Fitting a minibinder to a cyanobacterial DUF1817 protein

How do you cover an oily patch of protein without burying the charges around it? This site on a DUF1817 domain-containing protein from Cyanobacteriota mixes leucines and a tryptophan with arginines, a glutamate and exposed loop backbone. A binder has to suit both kinds of chemistry.

Target sequence: MTRDAFLAWCHPDLLEERLLHASALWQVRAALAASAADVPPPSRWPLSAFEWGGCQLAIASARAAEARPASFRLGERSLRAQLFCLLVPGELVSEAEAIDPLDPRQWRFWLVPFHQLHPERQSIGLSALMRAHGAGLIHEDLAAALHALVP

Starting 70-residue minibinder: GLTEEQIEFSLAMFYKFADTFFESGDYDFAGLVLEFLEEFLAENAESPAAREMAERVREFRERYEAEVNQ

The two are predicted to dock like this:
């Protein structure tokens, strides 16, 4: 692990939140670009949502850190579903591997229709998310999940 | 407030991402990250790392504009 990667791992706020969010959306768009021609431009990001299959999907990102459990803010409940994007460096690569938000192997995803989320919940912690919805998808499976949600 | 190490790391990552997207031809994402980088520079104008990077970012913005406005 380089000094820069170590510092980022030990201090969850070293990776600036806007960059984490942009990286998560880029990973989603990269997955869709391999299977679809109509991926909307990122200029719609300020709403923490993206358009897919004629629907709006909420998107939230978080970074796993040993000192602080990951937690996600839920988007607008009128949207079709919530996508959760977790940056999980080191867990699936060697301990020496640097944090790289552009590496699809460092991410896990959950795609959950809003009717499956508790109606009054404004956020959800990673432990609760995993208990309710499993271990999450790897990047290679994300496009199939998105196509299944919005045929 | 952020520490100087946090500012330096964030600047490096913002620039790396903007440059990576620009060189790959993803001008939508390059532009978005460049905008965030410029905002971050302004928020941390007193930082020595931000001062050192300011000229590189201005030059990058000029290259970006030349490419997308051709």

The binder meets the site with two phenylalanine-rich helices. Each mutant is made from, and compared with, the best design so far, the incumbent. All structures and effects on binding here are computed predictions, not measurements.

1. F29A is predicted to bind far less favorably than the starting design. The binder's Phe29, on helix 2, rests against target Leu25, Trp26, Arg29 and Pro42. With alanine, the model finds no reliable pose, probably because a methyl group covers too little of that surface.

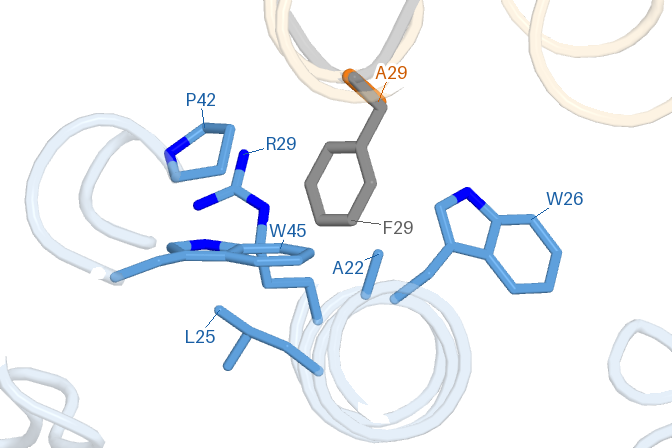
F29A overlaid on the incumbent's pose near target Leu25, Trp26, Arg29 and Pro42, with the old side chain gray, the new one orange and target residues blue. Each close-up shows one of several predicted models, with close polar atoms joined by dashes; some don't hold up in repeat predictions, and the text doesn't count them.

2. After F21M, the modelled interface is about as stable as before. On helix 1, methionine keeps the ring's contacts with target Trp26 and Leu102, suggesting that a flexible hydrophobe can do this job. The incumbent stays.

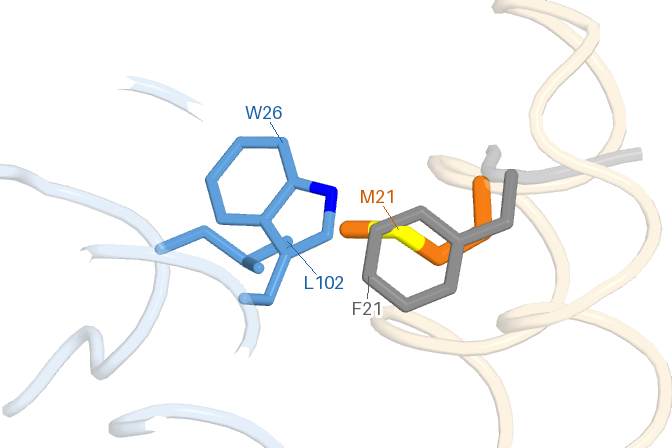
F21M beside target Trp26 and Leu102.

3. For S10T, the forecast is a large drop in binding. The binder's Ser10, on helix 1, hydrogen-bonds to the backbone of target Leu14. Threonine also has a hydroxyl, yet yields no dependable pose. Its extra methyl may crowd the loop or sit poorly in the helix.

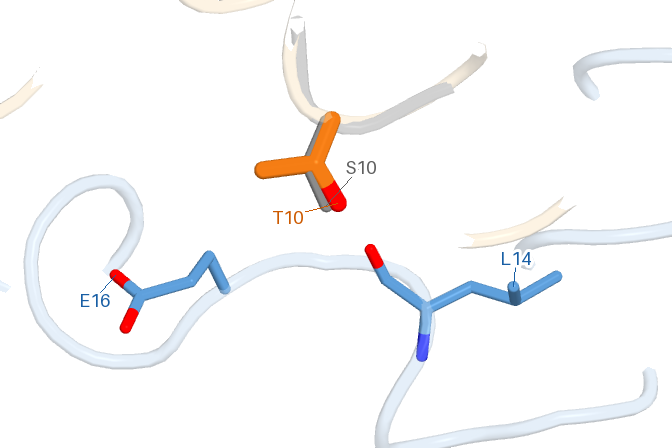
S10T overlaid on the incumbent's pose near target Leu14 and Glu16.

4. F17M/F29L binds more favorably in the model and becomes the incumbent. Met17, on helix 1, keeps target Leu19 and Leu102 but leaves Pro101, while Leu29 settles against target Ala22 and Trp26. The binder shifts, losing its Ser10 hydrogen bond and bringing its Lys16 onto target Leu102. Slimmer hydrophobes may seat the helices better, but this pair cannot show which edit helps.

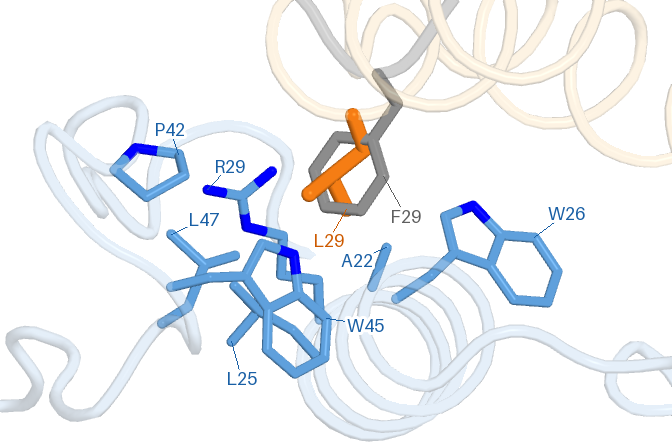
The F29L edit among target Ala22, Leu25, Trp26, Arg29 and Pro42.

5. The interface after F14W/F36H is predicted to be far more stable, and both edits carry forward. Like the phenylalanine before it, Trp14 on helix 1 touches target Leu19, but it also lies against target Leu14 and hydrogen-bonds to its backbone. His36, on helix 2, keeps target Leu19 and lets go of Glu16. An indole's combination of broad ring and NH donor is an appealing explanation, though neither edit is tested alone.

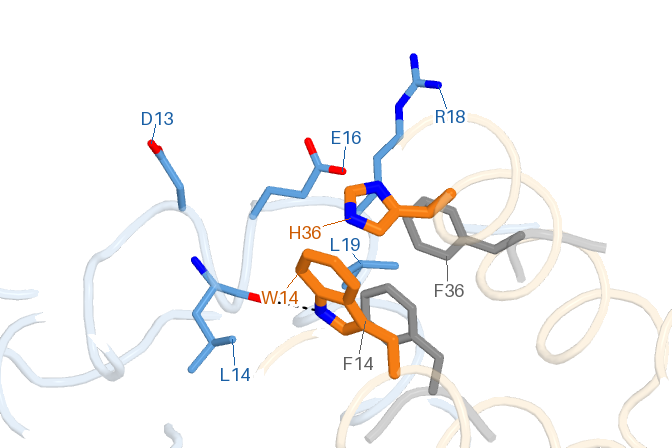
F14W/F36H beside target Leu14, Glu16, Arg18 and Leu19.

6. With S24N, computed binding falls steeply. The binder's Ser24, late in helix 1, hydrogen-bonds to target Trp26 and, through backbone, to Arg29. Asparagine only grazes Trp26, so the spacing seems to suit a small hydroxyl better than an amide.

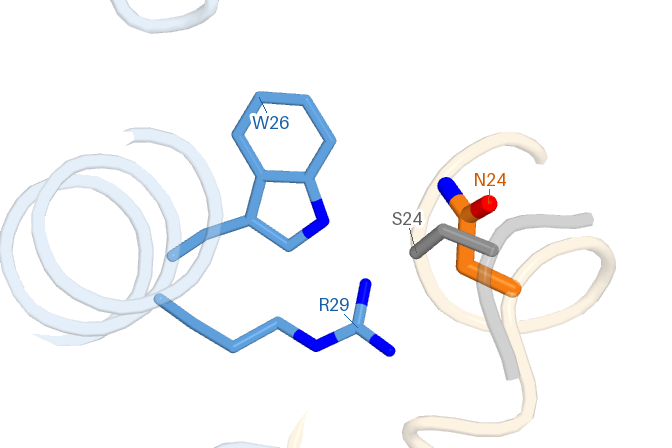
S24N near target Trp26 and Arg29.

7. S24Q is expected to bind far less favorably than the incumbent. The longer amide also loses both hydrogen bonds and scarcely reaches target Trp26. The pose moves, and the binder's Trp14 comes off target Leu14. Polarity alone appears insufficient at position 24.

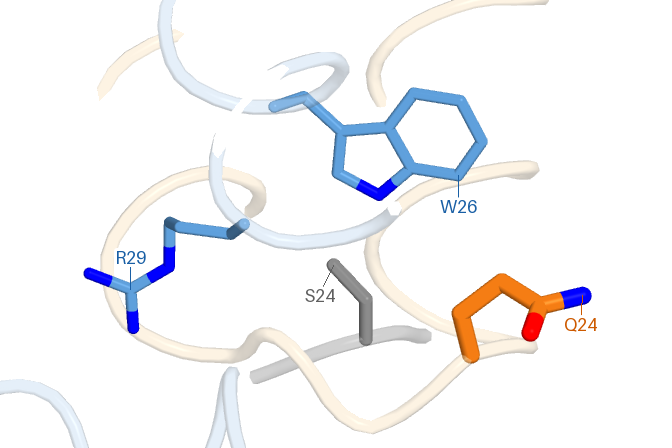
S24Q near target Trp26 and Arg29.

8. L32Y leaves the modelled interface much less stable. On helix 2, tyrosine retains leucine's contacts with target Arg18 and Trp45 and adds Ala22. However, the binder's Trp14 loses both its packing and its hydrogen bond at target Leu14. Extra bulk here may cost a more valuable contact elsewhere.

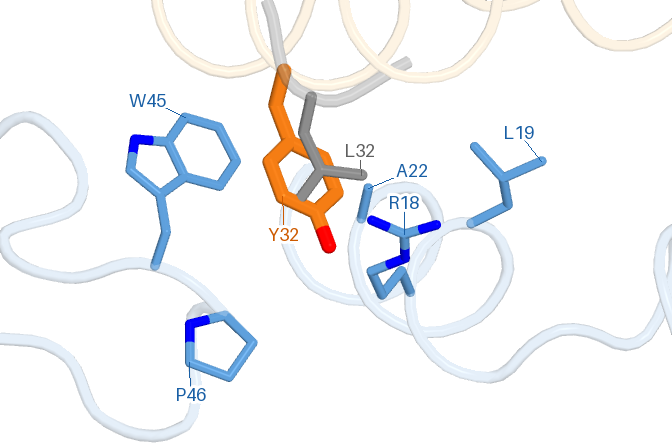
L32Y among target Arg18, Ala22 and Trp45.

9. The prediction for K16N/L29W is a large loss of binding. In the incumbent, Lys16 lies along target Leu102, and Leu29 fits against target Ala22, Leu25 and Trp26. The mutant has no trustworthy pose. Asparagine lacks lysine's long carbon chain and tryptophan may be too bulky, so either could be responsible.

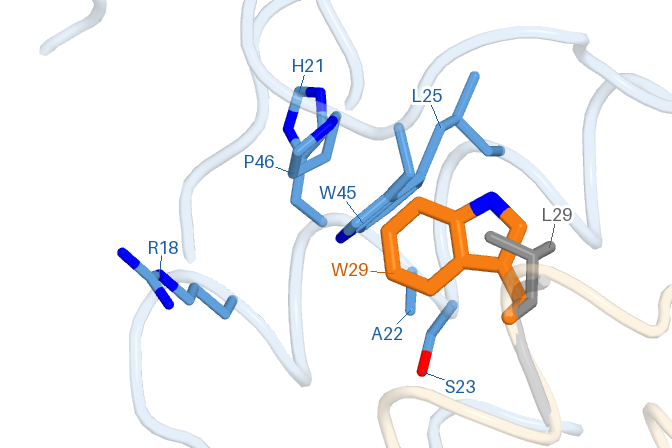
The L29W edit overlaid on the incumbent's pose near target Ala22, Leu25 and Trp45.

10. M17F, a return to the starting residue, binds far less favorably in the model. The ring keeps methionine's contacts with target Pro101 and Leu102 and trades Leu15 for Leu19. The binder shifts, and its Trp14 loses the backbone hydrogen bond. In this setting, methionine's flexibility probably lets its neighbors seat properly.

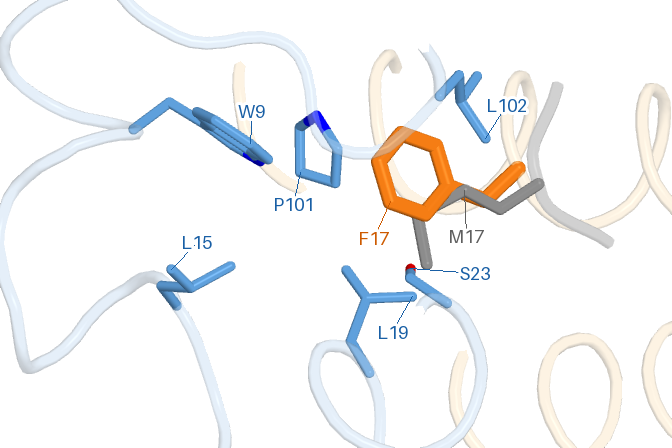
M17F among target Leu15, Leu19, Pro101 and Leu102.

11. After L29D, the predicted interface is far less stable, and no convincing pose emerges. A carboxylate replaces the leucine facing target Ala22, Leu25 and Trp26. Stripping water from a charge on such a nonpolar surface is likely to be expensive.

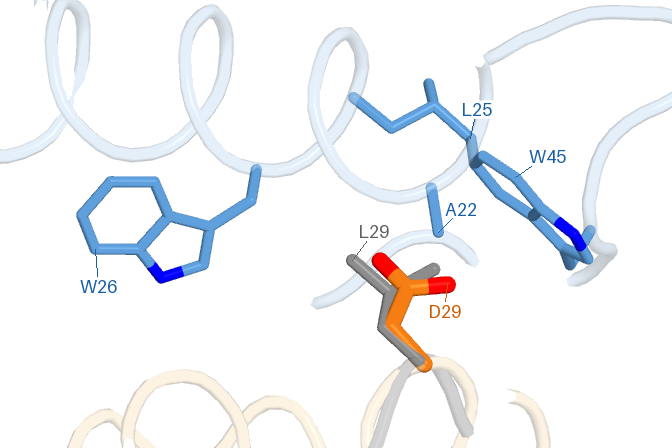
L29D overlaid on the incumbent's pose near target Ala22, Leu25 and Trp26.

12. For F21I/H36Y, expected binding drops sharply. Phe21 spans target Ala22, Ser23, Trp26 and Leu102, whereas isoleucine reaches only Trp26. Tyr36 leaves target Leu19 for Arg18 and Trp45. The pose changes and the binder's Trp14 again parts from target Leu14, though the blame cannot be divided between the edits.

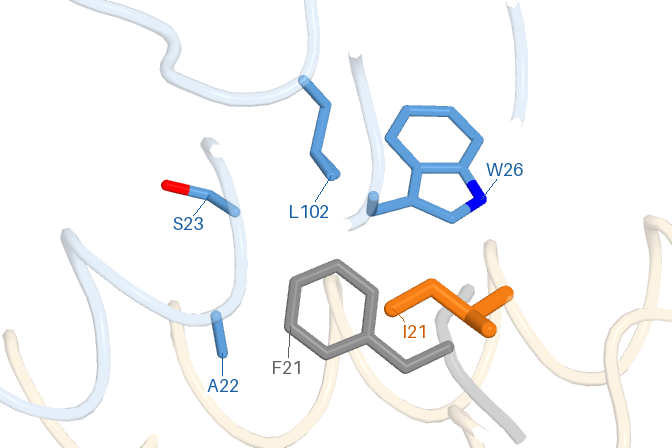
The F21I edit beside target Ala22, Ser23, Trp26 and Leu102.

13. Q6W/H36E is computed to bind far less favorably and has no reliable pose. Gln6, on helix 1, makes no lasting target contact in the incumbent, while His36 touches target Leu19. Tryptophan might crowd the nearby loop, or glutamate might be repelled by target Glu16, but both are guesses.

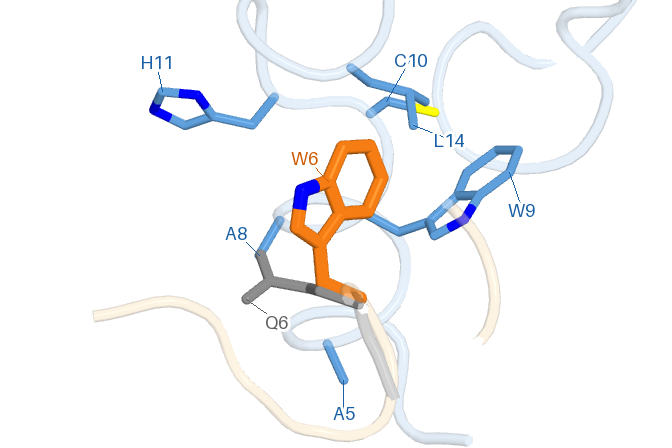
The Q6W edit overlaid on the incumbent's pose near target Cys10, His11 and Leu14.

14. H36R makes the modelled interface less stable. Arginine keeps the contact with target Leu19 and gains a salt bridge to Glu16, but also approaches the positive Arg18, which the binder's Leu32 stops touching. Repulsion plausibly outweighs the new ion pair.

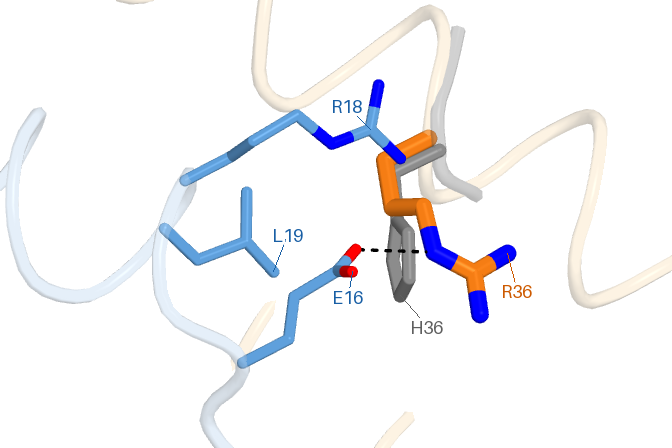
H36R beside target Glu16, Arg18 and Leu19.

15. S24N/L32A brings a large predicted decline in binding, with no credible pose. It replaces the serine bonded to target Trp26 and Arg29, and the leucine resting on target Arg18 and Trp45. Because S24N fares badly alone, this says little about alanine at 32.

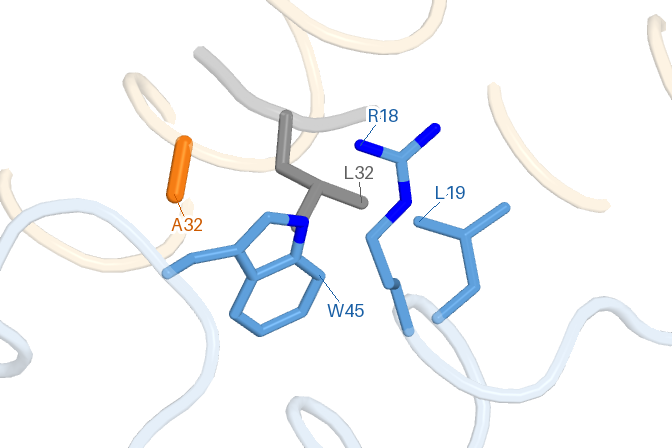
The L32A edit near target Arg18, Leu19 and Trp45.

16. E5Q/K16I is expected to bind far less favorably, and the model cannot place it with confidence. The binder's Glu5, on helix 1, has no persistent target contact, and its Lys16 touches target Leu102. Isoleucine would seem a reasonable partner for leucine, so the contacts do not explain this result.

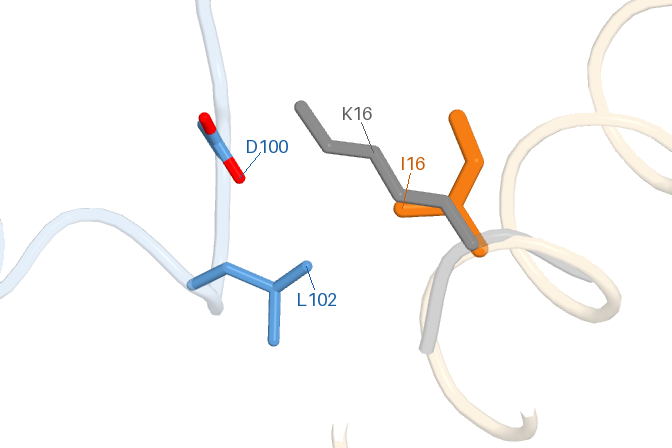
The K16I edit overlaid on the incumbent's pose near target Asp100 and Leu102.

17. With M13F, the predicted interface is more stable, and the edit is kept. On helix 1, phenylalanine retains methionine's contacts with target Leu14 and Pro101 but gives up Leu15, and the binder's Met17 leaves target Leu102. No contact is gained, so any benefit may come from how closely the flat ring fits.

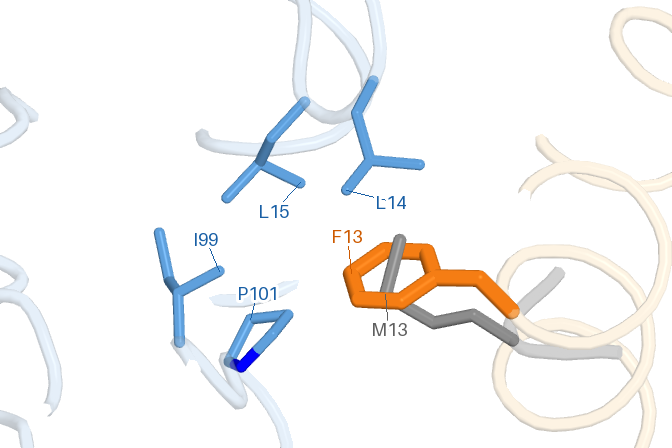
M13F among target Leu14, Leu15 and Pro101.

The best design overall carries M13F/F14W/F17M/F29L/F36H. It has a confidently modelled interface and is predicted to bind far better than the starting design.

Final sequence: GLTEEQIEFSLAFWYKMADTFFESGDYDLAGLVLEHLEEFLAENAESPAAREMAERVREFRERYEAEVNQ

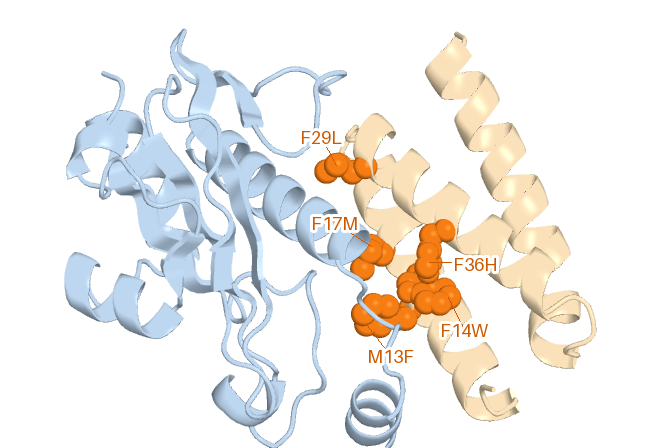
The final complex, with the target pale blue, the binder pale orange and side chains that differ from the start as orange spheres.

So what does this target want? On helix 1, the predictions favor aromatics against its leucine-rich surface: Phe13 on target Leu14 and Pro101, Trp14 hydrogen-bonded to the backbone of target Leu14, and Phe21 on target Trp26 and Leu102, where methionine did as well in the starting design. Position 17 prefers flexible methionine, although it has no steady target contact in the final model. Positions 10 and 24 favor small serines, which end up hydrogen-bonded to target His11 and Trp26.

On helix 2, the predictions favor leucines at 29 and 32, and histidine at 36 between the target's opposite charges. In the final model, the binder's Glu5 pairs with target Arg3, its Asp26 and Asp28 with target Arg29, and its Glu39 with target Arg18, though no mutant isolates these salt bridges.

The predictions argue against threonine at 10, phenylalanine at 17, amides at 24, a tiny or acidic residue at 29, tyrosine at 32 and arginine at 36. They also caution against edits that break the hydrogen bond from the binder's Trp14, a loss shared by several poorly ranked mutants.